User: What surface does this nanobody cover on its target, an MmcQ/YjbR family DNA-binding protein?

Target: MDGQELQKIARDHTADLPGTDQERRFDPDWELHKVGGKVFMLMTDMPGRPVVILKADPDDATALREQYADITPGYHMNKRHWITVEAGDTVDGNLVKDLVTDSYRLVVGGLPKSKQPVDPQTYHRHA

Starting binder: AVQLQASGGGFVQPGGSLRLSCAASGFTSSNYLMGWFRQAPGKEREFVSAINWDGGTTYYADSVKGRFTISRDNSKNTVYLQMNSLRAEDTATYYCAASYWLFSIKPERYPYWGQGTQVTVSS

This is the structural model for those sequences.
Amino acid sequence: MDGQELQKIARDHTADLPGTDQERRFDPDWELHKVGGKVFMLMTDMPGRPVVILKADPDDATALREQYADITPGYHMNKRHWITVEAGDTVDGNLVKDLVTDSYRLVVGGLPKSKQPVDPQTYHRHA
Amino acid sequence: AVQLQASGGGFVQPGGSLRLSCAASGFTSSNYLMGWFRQAPGKEREFVSAINWDGGTTYYADSVKGRFTISRDNSKNTVYLQMNSLRAEDTATYYCAASYWLFSIKPERYPYWGQGTQVTVSS
Repeated sequence: MDGQELQKIARDHTADLPGTDQERRFDPDWELHKVGGKVFMLMTDMPGRPVVILKADPDDATALREQYADITPGYHMNKRHWITVEAGDTVDGNLVKDLVTDSYRLVVGGLPKSKQPVDPQTYHRHA
Repeated sequence: AVQLQASGGGFVQPGGSLRLSCAASGFTSSNYLMGWFRQAPGKEREFVSAINWDGGTTYYADSVKGRFTISRDNSKNTVYLQMNSLRAEDTATYYCAASYWLFSIKPERYPYWGQGTQVTVSS
């Protein structure tokens, strides 16, 4: 999967998640996706390579990095709580969608219950 | 109510095989993660394997990779763990669990648990 396809899949999937909004920053060019005012996904270029940066539980982040060559520590983010998804052959579009959804759910779970757009314990995508 | 029923444990010699089953009922959606965990006496419950019903994605702990295979039968709402090349260190109570998280190795991310089934590997 190339980096442009990676970012397109992640962006398109995020549009289906309730209560999200997008912020684009320039100099440098960053794309931020938020729920309840908190970031759950960042997209940018590591020089020459488009990437998607997502939140994960530290133990799950460690397990993902051990299993997938294309998953690395968070670029410019806390490396215990964030992962970087890079272009390559070990991560496919379905896994990208799953990781985005889990990052979203993790961040929603940190919001006050009255501000949660979904129940983070039971939310999932329909096919 | 959500119910998980684990079965298939037993006594086996090293190098042997067992197949565990976990039957699920009472879910309001078909899209859930099923996981297997195990707990040996005096140890914390540890992740073994997981399968996502929606995407068919599978995960394995390093200690079981290449020896254990997780699979599902959607017509029976049942998940299986085929355990081959069993070793003494695989001796544990095995638990199945379910979650709406799409991936986690953390037991606290699984709100639904079956009763355990004992697997004993001894010569």

Advisor: It covers a largely acidic patch of helices and neighbouring loops, mostly through its CDR3 loop. All structures and outcomes here are computed predictions, untested by experiment. Numbering is sequential along each chain, not an antibody scheme.

User: Binder W101, in CDR3, rests against target D102, R105 and L106. How does W to F at position 101 alter recognition?

Advisor: Predicted recognition improves, and this becomes the working design. F101 keeps those partners while the pose shifts: binder L102 reaches target L95 and L99, and the binder's E108 backbone hydrogen-bonds to target Q121. The smaller ring may let the loop settle better.

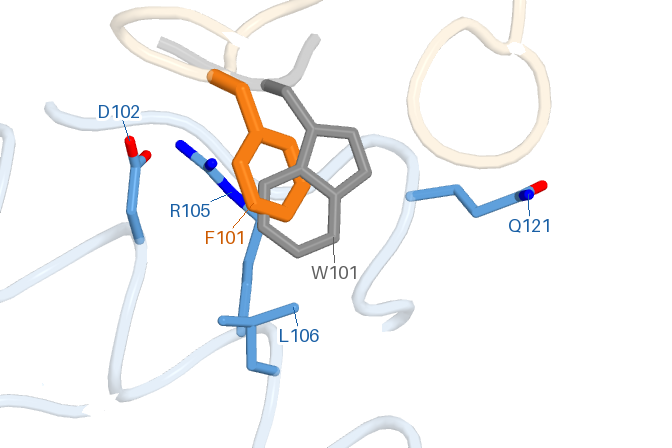
W to F at position 101, with the old side chain gray, the new one orange, and target D102, R105, L106 and Q121 blue. Only one of the repeated predictions is pictured each time, with dashes for its possible hydrogen bonds; only those that persist from model to model count as bonds in the text.

User: Binder F103 touches target A63, while binder R109 forms a salt bridge with target D57 and touches L106. Would F to N at position 103 with R to K at position 109 be a step backward?

Advisor: Yes, predicted binding worsens. N103 meets target L99 and hydrogen-bonds to D102, and K109 keeps only the salt bridge. Binder L102 loses target L95 and L99. Reduced nonpolar contact may be responsible, but neither replacement can be blamed alone.

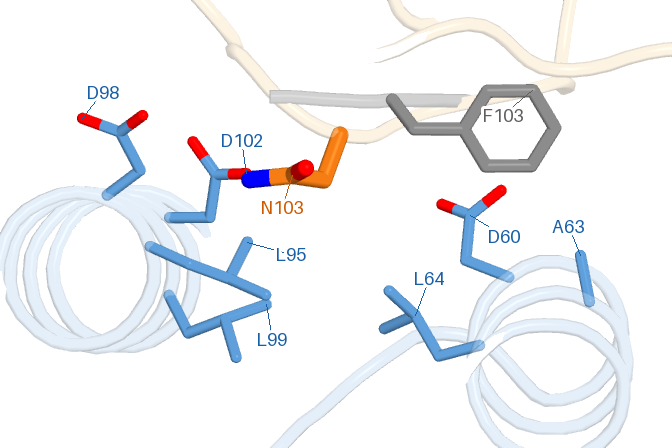
F to N at position 103, with target A63, L99 and D102.

User: Predict how R to Y at position 109, replacing that same partner of target D57, affects complex formation.

Advisor: It is predicted to be strongly disfavoured. No reliable pose emerges; perhaps the long, rigid tyrosine cannot fit beside target D57.

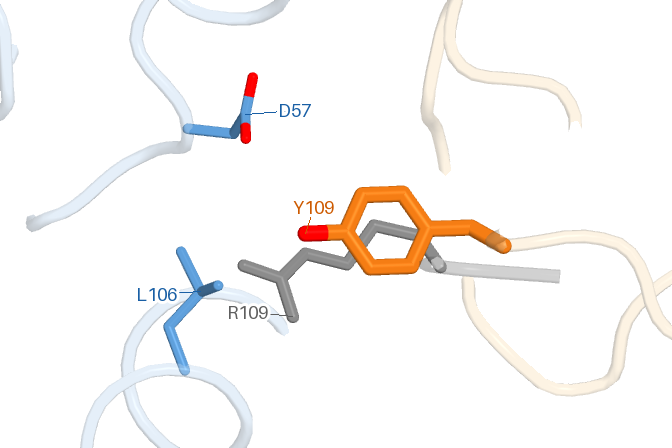
R to Y at position 109, with target D57 and L106.

User: Binder Y100 lies against target T122 and H124, and its backbone hydrogen-bonds to target R105. How does Y to E at position 100 compare with the working design in affinity?

Advisor: It is predicted to fall far short, with no dependable placement on the target. Losing the ring and adding negative charge near an acidic surface could both hurt.

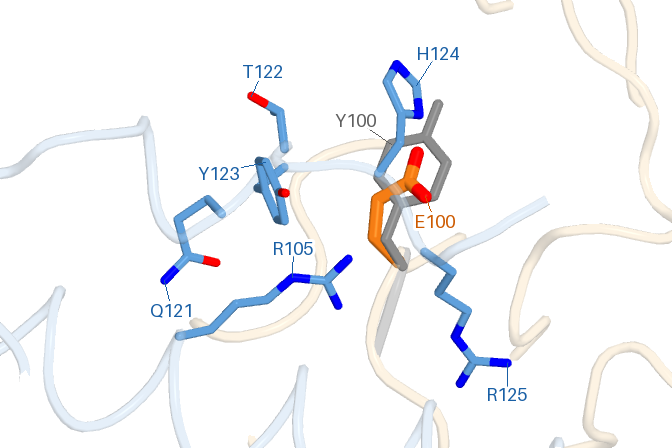
Y to E at position 100, with target R105, T122 and H124.

User: Binder F101 contacts target D102, R105 and L106. Does F to Y at position 101 strengthen or weaken binding?

Advisor: Neither; predicted binding stays about the same, so phenylalanine remains. Y101 retains target D102 and R105 but not L106, suggesting the hydroxyl is tolerated without adding anything.

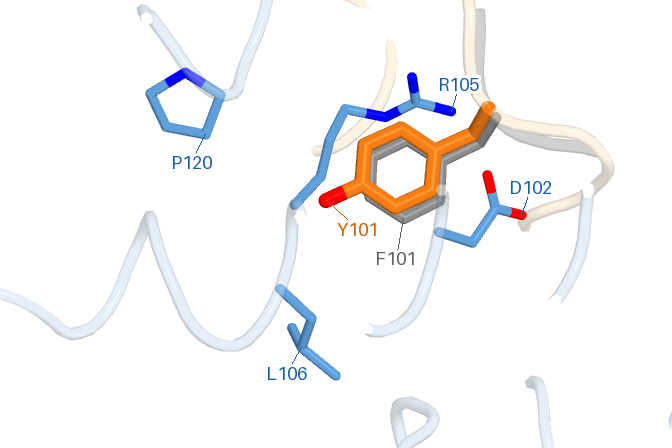
F to Y at position 101, with target D102, R105 and L106.

User: How does Y to Q at position 100, replacing the ring against target T122 and H124, alter recognition?

Advisor: Predicted recognition worsens. Q100 keeps target R105 and H124 and hydrogen-bonds to the Q121 backbone, but loses T122. Binder D54 also ends up near the like charges of target D92 and D98. The added bond apparently cannot replace the ring's broad surface.

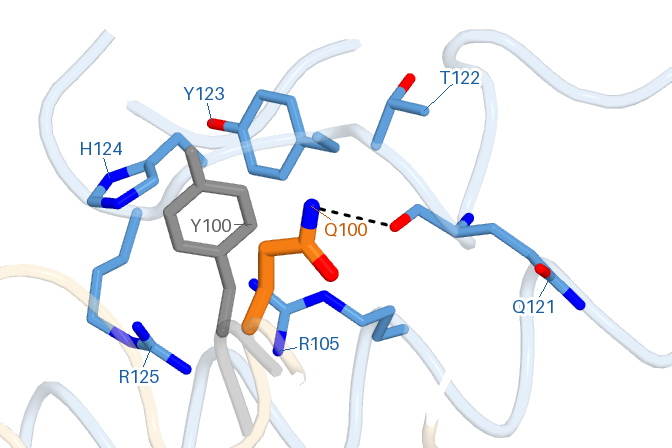
Y to Q at position 100, with target R105, Q121, T122 and H124.

User: Binder Y59, in CDR2, currently has no stable contact. Binder I105 touches target D59, and its backbone bonds to target D60. Would Y to G at position 59 with I to N at position 105 be a step backward?

Advisor: Yes, modelled binding worsens. G59 has no lasting partner, while N105 keeps the backbone bond and hydrogen-bonds to target D59. Glycine may loosen CDR2, or asparagine may pack less well; this design cannot separate them.

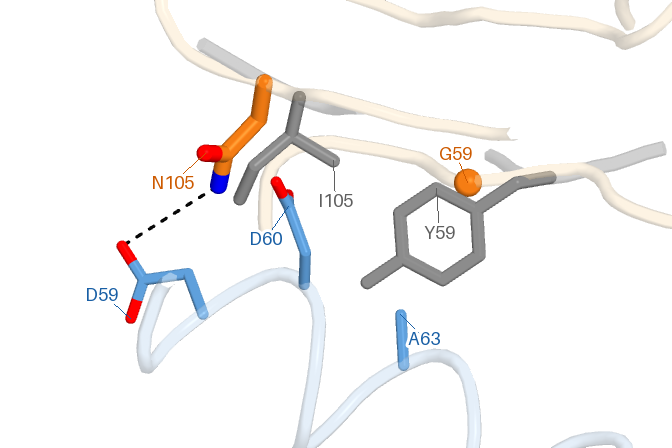
Y to G at position 59 and I to N at position 105, with target D59, D60 and A63.

User: Binder D54, in CDR2, has no consistent partner, and binder R109 meets target D57 and L106. Predict complex formation for D to N at position 54 with R to H at position 109.

Advisor: It is predicted to be favoured, and both replacements carry forward. N54 grazes target L95 and D98, while H109 hydrogen-bonds to target D57, so the salt bridge appears dispensable. Removing a negative charge near target D98 may help, though this pair does not isolate either effect.

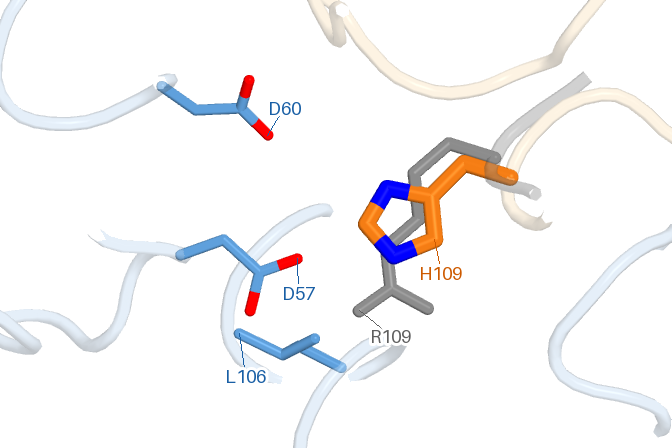
R to H at position 109, with target D57, D60 and L106.

User: Binder P111, late in CDR3, sits against target Q121. How does P to E at position 111 compare with the working design?

Advisor: Its predicted affinity falls far short, and its pose is uncertain. Proline probably shapes the loop in a way that flexible, charged glutamate cannot.

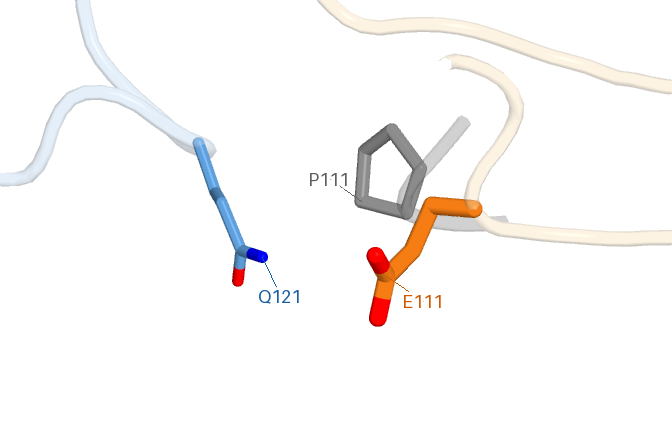
P to E at position 111, with target Q121.

User: Binder N31, in CDR1, only brushes target A127. Does N to E at position 31 strengthen or weaken binding?

Advisor: It is predicted to weaken it. E31 holds no regular contact. So small a loss explains little, though the added negative charge may matter.

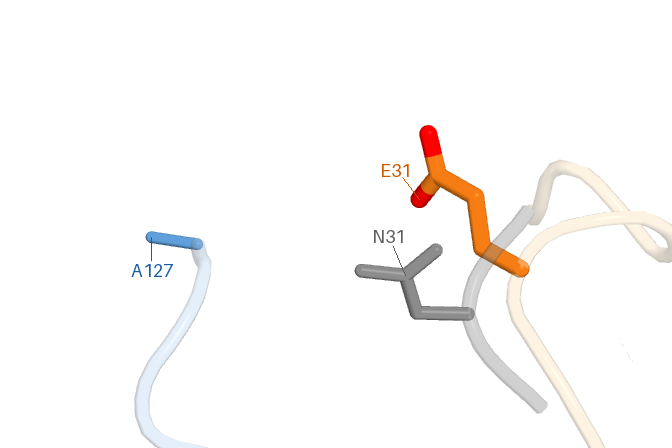
N to E at position 31, with target A127.

User: Binder I105 still touches target D59 and bonds through its backbone to D60. How does I to L at position 105 alter recognition?

Advisor: Predicted recognition improves, and leucine joins the working design. The contacts are unchanged and do not explain the gain; leucine's different branching may simply fit better.

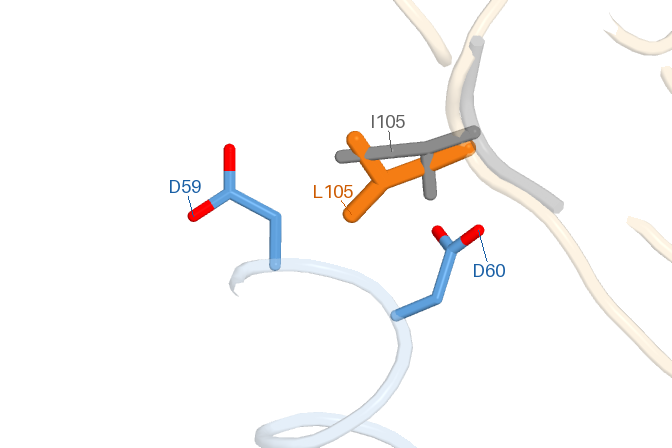
I to L at position 105, with target D59 and D60.

User: Binder Y59 now touches target Q67, and binder F101 meets target D102 and R105. Would Y to R at position 59 with F to Y at position 101 be a step backward?

Advisor: Yes, predicted binding worsens greatly. R59 touches target A63 instead, Y101 adds target L106, and binder F103 and S104 lose target A63 and D60, respectively. Since Y101 alone is about neutral in an earlier design, arginine is the likelier cause, perhaps by displacing CDR3.

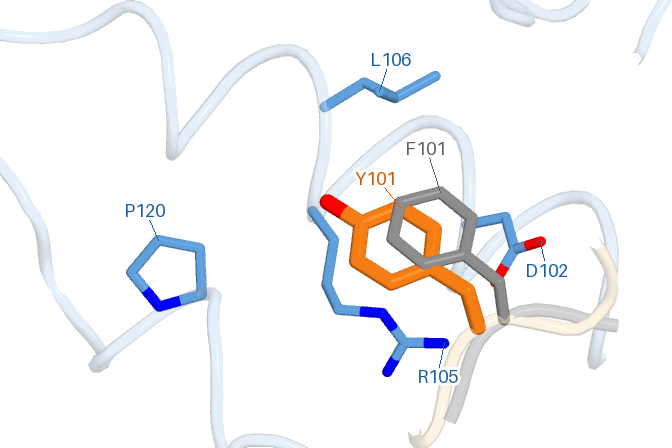
F to Y at position 101, with target D102, R105, L106 and P120.

User: Predict complex formation for F to E at position 101, replacing the ring against target D102 and R105.

Advisor: It is predicted to be strongly disfavoured, with no trustworthy pose. Glutamate probably sacrifices aromatic packing and is repelled by target D102, despite the nearby R105.

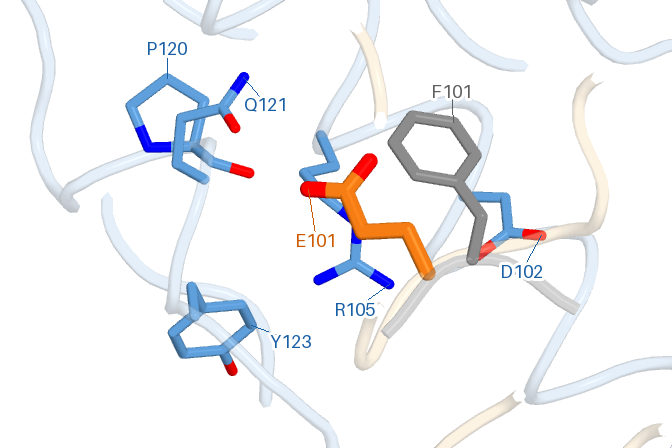
F to E at position 101, laid onto the earlier design's pose, with target D102, R105 and Q121.

User: Binder Y59 rests on target Q67. How does Y to F at position 59 compare with the working design in affinity?

Advisor: It is predicted to outperform it and is kept. F59 stays on target Q67, and binder F101 regains target L106. The ring seems sufficient, and dropping the hydroxyl may ease its fit.

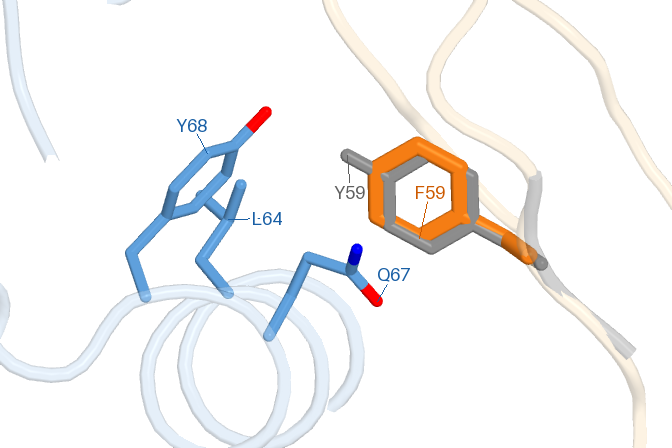
Y to F at position 59, with target L64, Q67 and Y68.

User: Binder N54 now touches target L95 and hydrogen-bonds to D98. Does N to D at position 54 strengthen or weaken binding?

Advisor: It is predicted to weaken it, so asparagine stays. D54 loses both contacts, probably because aspartate cannot donate that hydrogen bond and repels target D98. This supports a benefit from N54 itself.

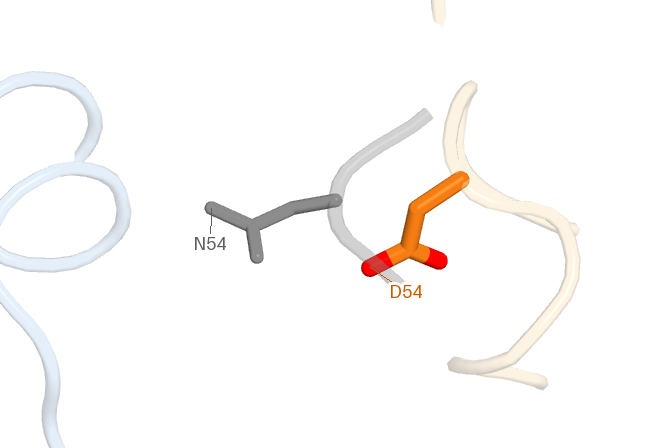
N to D at position 54, with the old binder laid onto the new pose and no target residue drawn.

User: Binder Y112, at the end of CDR3, lightly touches target T122. How does Y to L at position 112 alter recognition?

Advisor: Predicted recognition worsens sharply. L112 makes no stable contact, and binder P111 loses target Q121. Tyrosine may support the loop's shape, which would explain so large an effect from so light a contact.

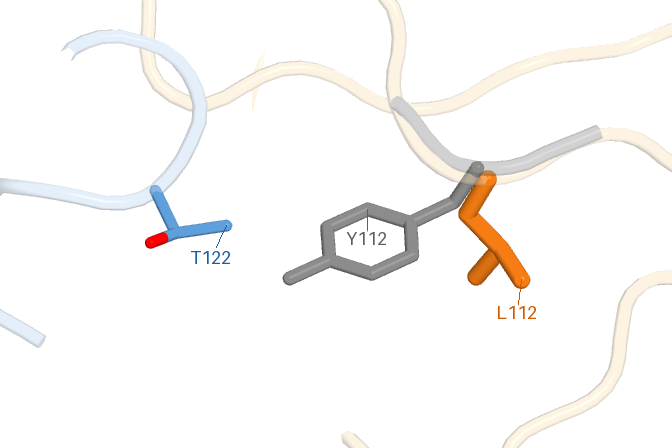
Y to L at position 112, with target T122.

User: Which design ranks highest overall?

Advisor: The one carrying N54, F59, F101, L105 and H109, which has a confidently modelled interface and is predicted to bind far better than the start.

Its sequence: AVQLQASGGGFVQPGGSLRLSCAASGFTSSNYLMGWFRQAPGKEREFVSAINWNGGTTFYADSVKGRFTISRDNSKNTVYLQMNSLRAEDTATYYCAASYFLFSLKPEHYPYWGQGTQVTVSS

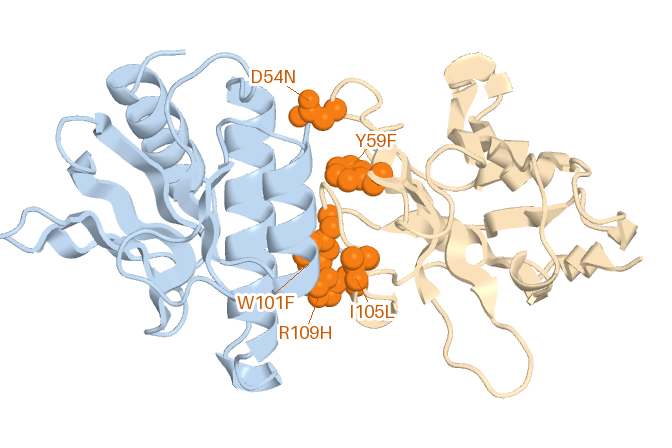
The whole final complex, with the target pale blue, the binder pale orange, and side chains that differ from the start as orange spheres.

User: What does this target want from a binder?

Advisor: The predictions favour an interface carried by CDR3, with aromatic rings at binder positions 100 and 101: tyrosine against target T122 and H124, and phenylalanine rather than tryptophan against target D102, R105 and L106. Binder L102, F103 and L105 supply nonpolar packing, S104 and H109 hydrogen-bond to target D60 and D57, respectively, and binder P111 and Y112 probably brace the loop. In CDR2, they favour a neutral amide at position 54 facing target D98 and phenylalanine at 59 against target Q67.

They argue against acidic side chains at binder positions 31, 54, 100, 101 and 111, glutamine at 100, tyrosine at 109, leucine at 112 and probably arginine at 59.